Shaping a nanobody against a Marinobacteraceae antitoxin protein

A phenylalanine on a loop marks this site, which also takes in a nearby arginine, a glutamine and several hydrophobic side chains from helices. The target is an antitoxin Xre/MbcA/ParS-like toxin-binding domain-containing protein from Marinobacteraceae.

Target sequence: MPDQTEPNNTGVPESGDVNFPGQQSLSELKSVVWSEALDLFEGNEKEAREWMSRNRPFLGNMAPEDMLDSHENIHRLRCFIQQIQRGVLP

Starting nanobody: EVQLVESGGGLVQPGGSLTLSCAASGSISSGYAMAWYRQAPGKKRELVAGIRDDGGTVYADSVKGRFTISRDNAKNSVYLQMNSLRAEDTAVYYCAVWDLLRDEPSHWGQGTLVTVSS

The predicted pose of the binder on its target:
Amino acid sequence: MPDQTEPNNTGVPESGDVNFPGQQSLSELKSVVWSEALDLFEGNEKEAREWMSRNRPFLGNMAPEDMLDSHENIHRLRCFIQQIQRGVLP
Amino acid sequence: EVQLVESGGGLVQPGGSLTLSCAASGSISSGYAMAWYRQAPGKKRELVAGIRDDGGTVYADSVKGRFTISRDNAKNSVYLQMNSLRAEDTAVYYCAVWDLLRDEPSHWGQGTLVTVSS
């Protein structure tokens, strides 16, 4: 856990582009998330942007665009998108 | 088509408990959640709790710690355990299908009345 490797006493984990070995960077994961959101709307960028900007009760009342701040939040968002994708496929 | 049938409503004293049930008559795909809404007289219908097929849940702040939503996939049913009931919880409770992509309810049950009164 990145927040447990720093001997500082802030009480709030520092977030950013801190990676474990073999882990994709936040920048790479943001691109992946954007691509997955576009797929939900068959490439319609305007609809995908609107979808990313709205608070979602099932994401703890966060907007998807606000979940791009950490590997943990991106993982939660990608799982949510995958759940939607499975539900729309026959 | 999905049909939703709620049951378990009734009269209960403050501090009491009730369990609401919602039976669905068809498959609910993973792109949808099941939810409980409530509507008190003169108020807008509000989300109380929701549950995804993977078990992920949400709760309104006003019910956190008192209400628990659960589902039984084998029975195609969703439950709302309501504990520590208060007068403010008096409402008609509705089961709904929630479209996760559109973030909106898409199908409603008929509702079951919960009255919390001394």

Every structure and every shift in binding here is computed, and none has been checked by experiment. Numbering runs sequentially along each chain and follows no antibody scheme. Each variant is built on and compared with the reference, the best design so far.

What happens with S30L in CDR1, where the serine hydrogen-bonds to the target's Q83 and G87? Predicted affinity falls. The leucine finds no lasting partner, and neighbouring S29 loses hold of target G87. The small hydroxyl probably secures this loop to the target's backbone in a way a hydrocarbon cannot.

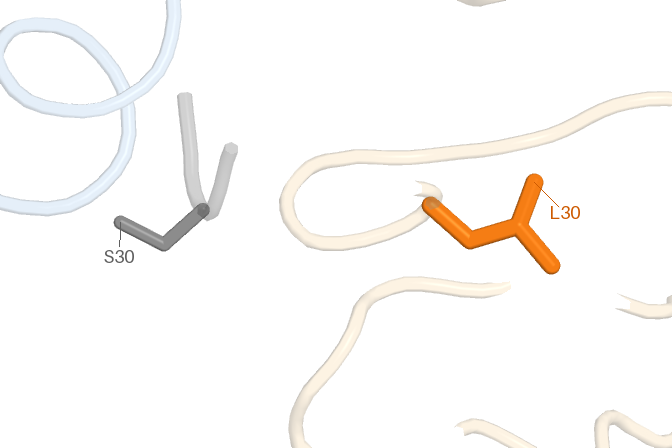
S30L is shown with the old side chain gray and the new one orange; target residues, blue in other close-ups, are too distant to appear. Only one of the repeated predictions is pictured each time, with dashes for its possible hydrogen bonds; the text counts only contacts that most of the models share.

Does D54N matter, given that this CDR2 aspartate only grazes target Q83? Predicted binding is essentially unchanged. Asparagine makes the same glancing contact, so the charge seems to count for little.

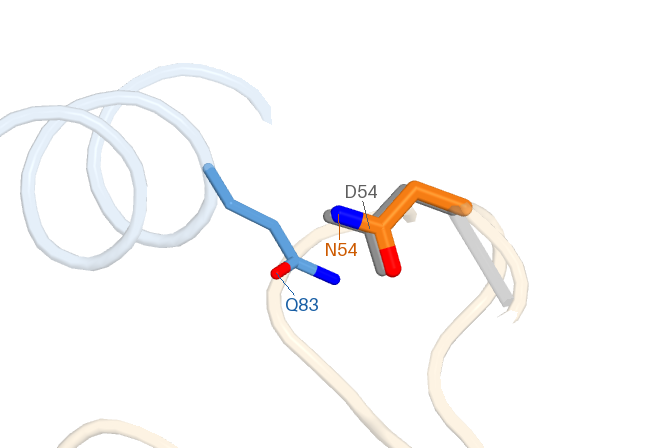
D54N is shown beside target Q83.

And if D54T replaces that same aspartate with a branched side chain? Predicted affinity holds level, and the reference stays. Threonine also skims target Q83, while binder S29 loses its hydrogen bond to target G87 at no evident cost.

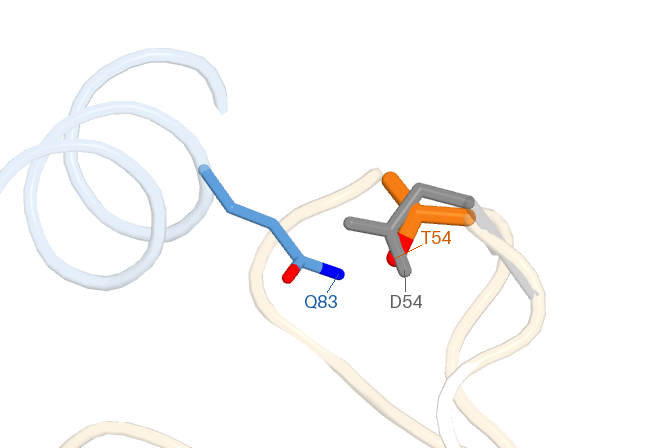
D54T is shown beside target Q83.

In CDR3, L100 nestles against the target's F58, F80, Q83 and I84. What does L100W do? Predicted binding is far weaker, and the nanobody can no longer be placed reliably. The indole is probably too large for the space.

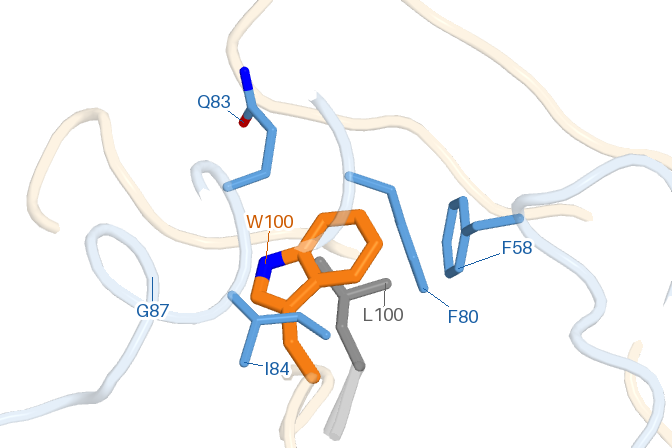
L100W is shown among target F58, F80, Q83 and I84.

What about G50K with D103E, when G50 in CDR2 brushes target F58 and D103 in CDR3 rests against target R56 and P57? Predicted affinity falls sharply, leaving no trustworthy model of the complex. Lysine may crowd the space that glycine leaves open, or glutamate may reach too far, but the pair does not let us assign blame.

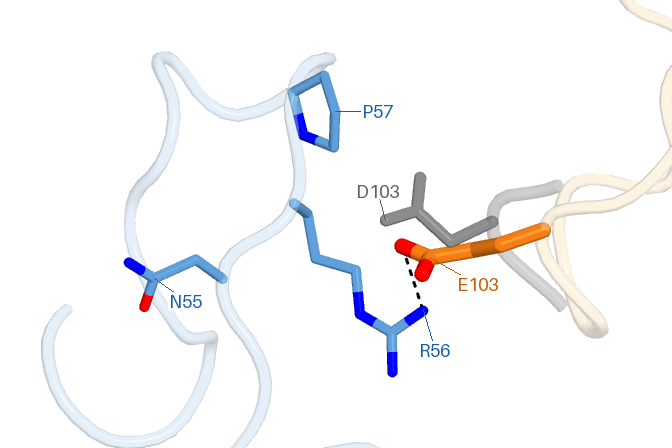
D103E is shown with target N55, R56 and P57.

Binder R102 in CDR3 lies at the fringe of target R56. How does R102I fare? Predicted affinity is about the same, so the swap is not kept. Isoleucine remains peripheral, while binder D103 trades its contact with target P57 for a salt bridge to R56.

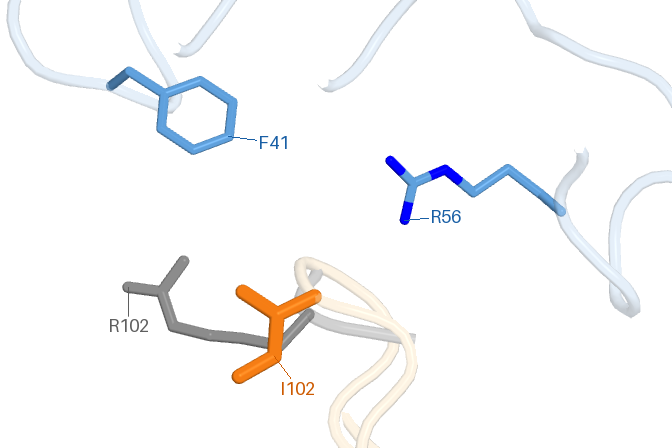
R102I is shown with target F41 and R56.

What if L100I puts an isomer in place of the leucine lying against target F58, F80, Q83 and I84? The swap is predicted to impair binding severely, and no dependable arrangement emerges. Size and hydrophobicity are preserved, which points to shape: isoleucine branches closer to the backbone.

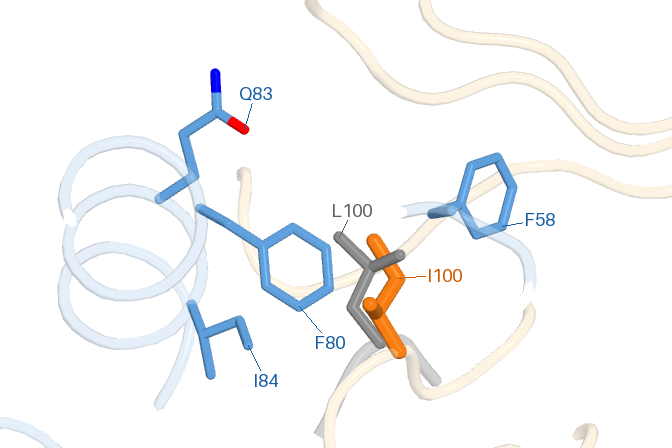
L100I is shown among target F58, F80, Q83 and I84.

D53 in CDR2 hydrogen-bonds to target Q83, while D99 in CDR3 has no stable target contact. What follows from D53S with D99S? Predicted binding is stronger, and this variant becomes the reference. Neither serine holds the target. Binder D54 now hydrogen-bonds to Q83, binder R52 lets go of it, and binder D103 forms a salt bridge with target R56. Shedding negative charge may let the loops settle differently, though neither swap can be credited alone.

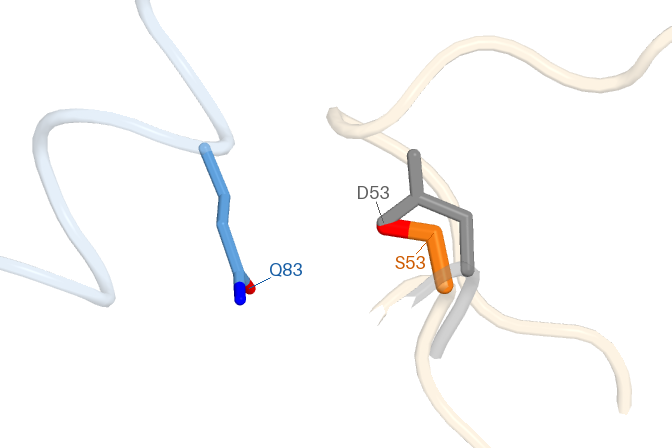
D53S is shown beside target Q83.

How does L100V behave, shortening the leucine that now meets target F58, F80 and I84? Predicted affinity is much lower, with no credible placement of the binder. Valine branches early, as isoleucine does, and probably also lacks the reach to fill this hollow.

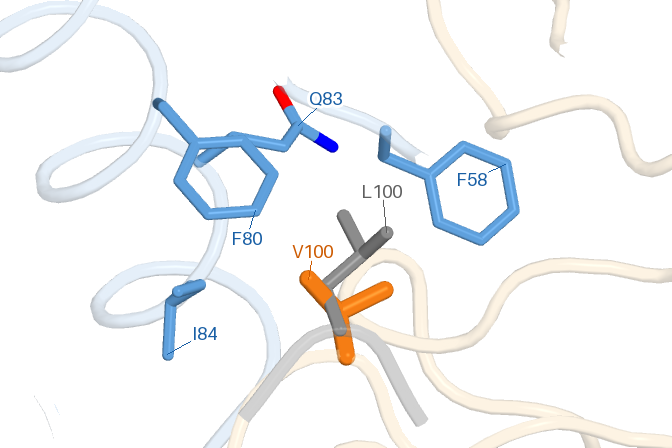
L100V is shown among target F58, F80, Q83 and I84.

A33 in CDR1 touches target F58. L101 in CDR3 sits among target L40, F41, W51 and I84, its backbone hydrogen-bonded to W51 and R56. What do A33I and L101K do together? Predicted binding is far weaker, and the bound geometry becomes uncertain. Burying a charge in that oily patch is a likely cause, although isoleucine could also crowd F58.

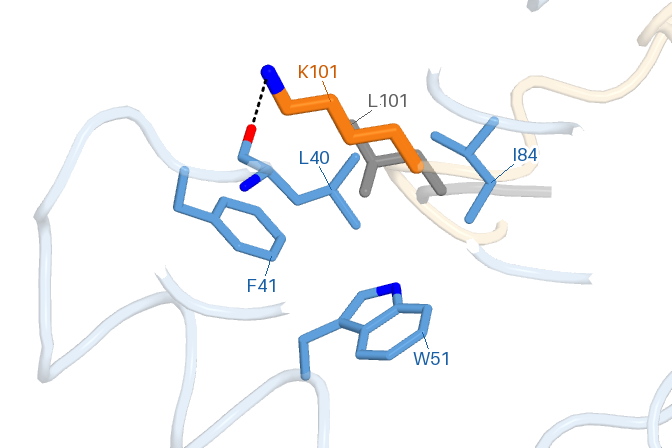
L101K is shown among target L40, F41, W51 and I84.

What comes of D103K, at the aspartate that leans on target R56 and forms a salt bridge with it? Predicted affinity falls steeply, and no convincing complex results. A positive lysine facing a positive arginine suggests repulsion.

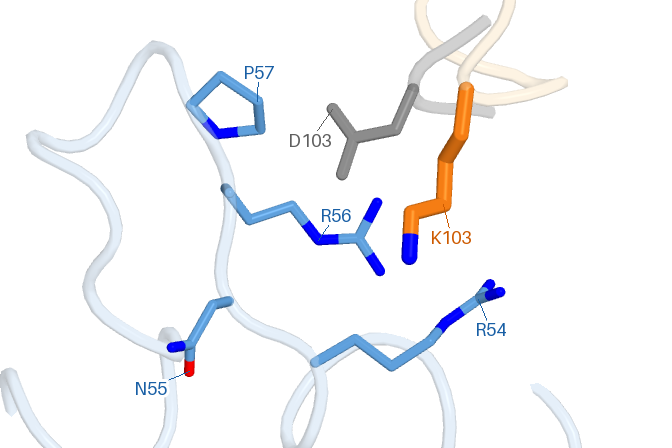
D103K is overlaid on the earlier pose near target R54, N55, R56 and P57.

The binder's G56 in CDR2 makes no sustained contact with the target. Where does G56N lead? Predicted affinity rises, and the swap joins the reference. The asparagine has no steady partner either, but binder R52 regains its hydrogen bond to target Q83, and binder D103 loses its salt bridge. These contacts do not clearly explain the gain.

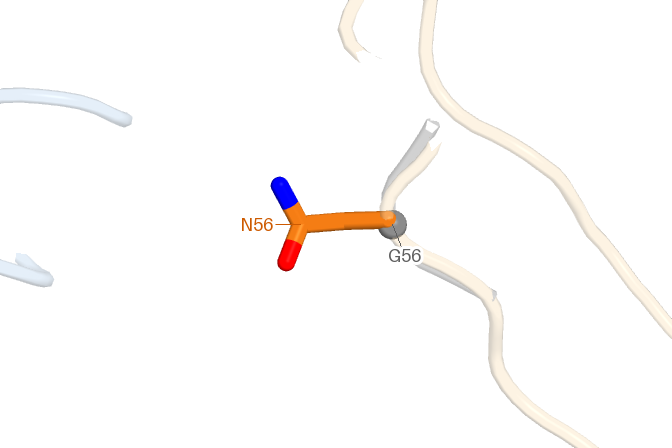
G56N is shown with no target residue near enough to draw.

R52 in CDR2 now lies against target F58 and F80, and hydrogen-bonds to Q83 and the F58 backbone. What is the effect of R52L? Predicted binding hardly moves, so arginine stays. Leucine contacts F58, F80 and Q83, and binder S53 and D54 add hydrogen bonds to Q83. Meanwhile CDR3 loses a backbone bond to target R56 and a contact with P57. The gains and losses may simply cancel.

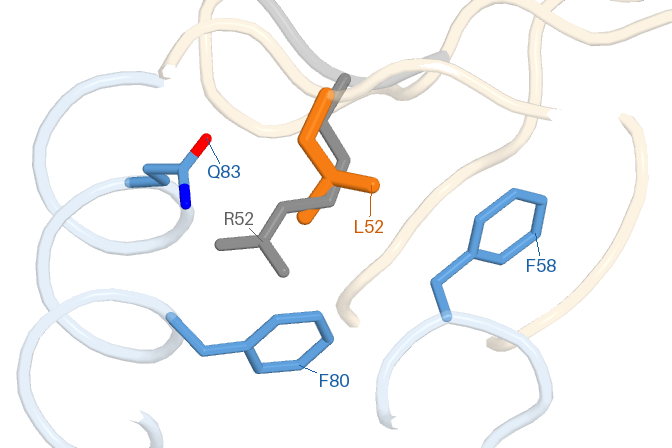
R52L is shown with target F58, F80 and Q83.

Suppose Y32K, at a CDR1 tyrosine with no persistent target contact, accompanies L100I, at the leucine against target F58, F80 and I84. What then? The pair is predicted to impair binding greatly, and the binder's position is unresolved. L100I did as much alone, so we learn little about Y32K.

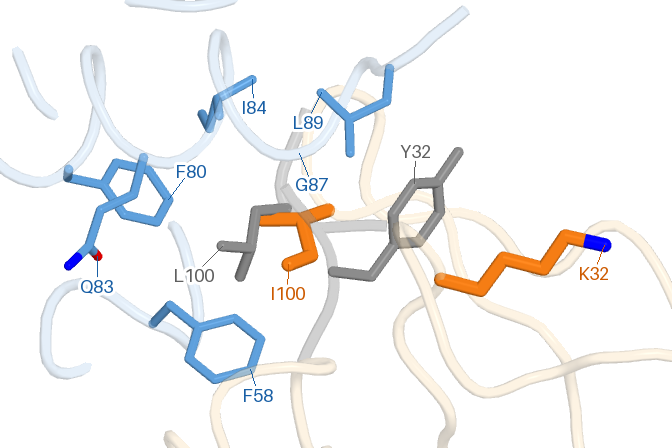
L100I and Y32K are shown with target F58, F80, Q83, I84, G87 and L89.

S29 in CDR1 rests on target G87. What does S29F bring? Predicted affinity is lower. The ring gains no firm contact, and hydrogen bonds vanish between binder R52 and target F58, and between binder D54 and target Q83. Bulk at this edge may shift the binder enough to disturb CDR2.

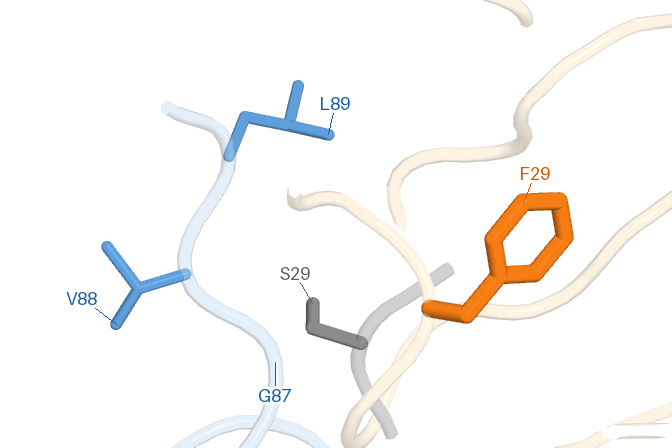
S29F is shown near target G87, V88 and L89.

How about I51N, at a CDR2 isoleucine that only just reaches target F58? Predicted affinity is comparable, and the reference stands. Asparagine is equally marginal, though binder D54 now settles against target Q83. This side chain seems to contribute little to the interface.

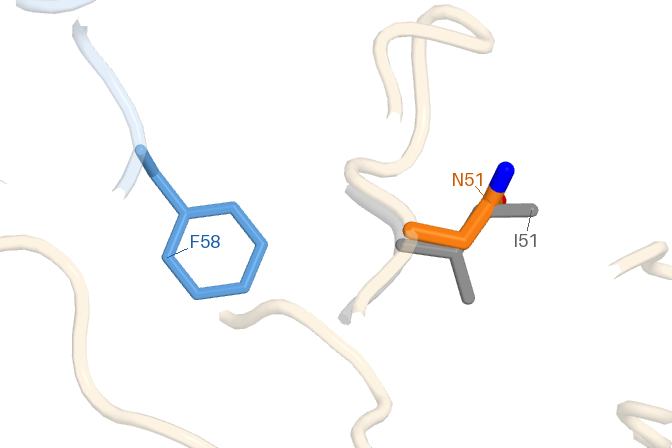
I51N is shown beside target F58.

What does L100I do by itself in the present reference, where the leucine still meets target F58, F80 and I84? Predicted binding is again much weaker, without a reliable bound structure. The swaps adopted elsewhere apparently do not relax the preference for leucine's shape.

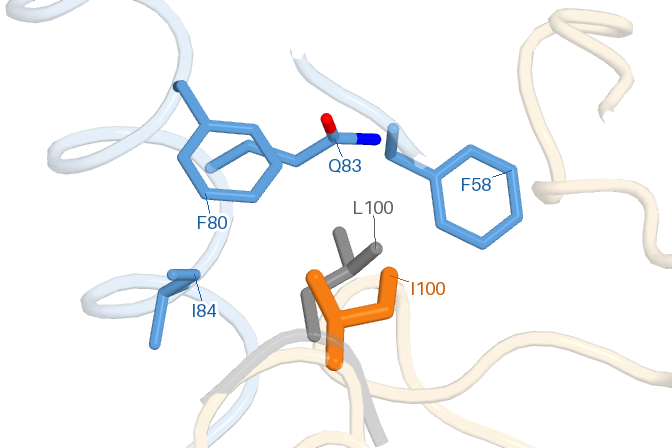
L100I is shown with target F58, F80, Q83 and I84.

W98 in CDR3 presses on target F58. What happens with W98V? Predicted affinity is higher, and the swap is kept. Valine still touches F58, and framework L47 now does too, although binder R52 no longer lies against it. Binder D103 recovers its salt bridge to target R56. A smaller side chain plausibly lets the ring sit closer to the framework.

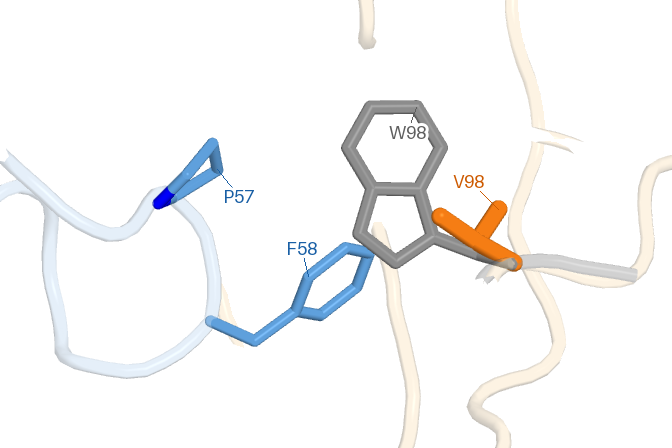
W98V is shown with target P57 and F58.

That variant is the best overall. It carries D53S, G56N, W98V and D99S, and its predicted binding is far stronger than that of the start, with a confidently modelled interface.

Final nanobody: EVQLVESGGGLVQPGGSLTLSCAASGSISSGYAMAWYRQAPGKKRELVAGIRSDGNTVYADSVKGRFTISRDNAKNSVYLQMNSLRAEDTAVYYCAVVSLLRDEPSHWGQGTLVTVSS

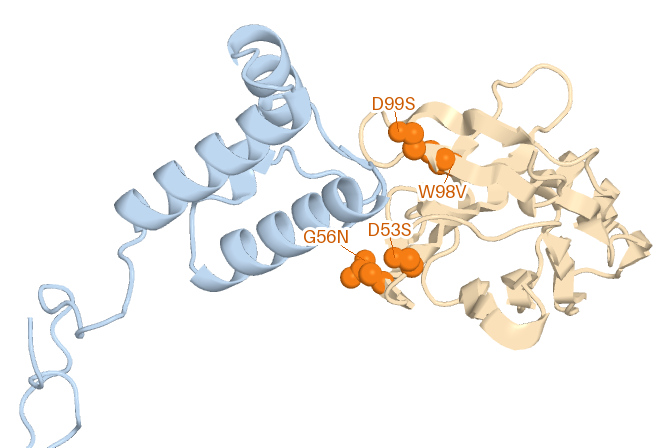
The final complex is shown with the target pale blue, the binder pale orange and the side chains changed from the start as orange spheres.

So what does this target want from a binder? The predictions favor a hydrophobic centre in CDR3, with L100 against target F58, F80 and I84, and L101 against target L40, F41, W51 and I84. Around target F58 they favor modest aliphatic side chains, supplied by binder A33, A35, L47, V58 and V98. Binder position 52 accepts arginine or leucine.

At the rim, they favor small residues at binder positions 29 and 30, with S30 bonding to the target's backbone, along with polar partners for target Q83 and aspartate at 103 facing target R56. They also favor the paired serines at binder 53 and 99 and asparagine at 56, for less clear reasons. They argue against oversized or early-branching residues at 100, bulky hydrophobics at 29 or 30, and positive charge at 103. Lysine at 50 or 101 is suspect too, though each appears only alongside another swap.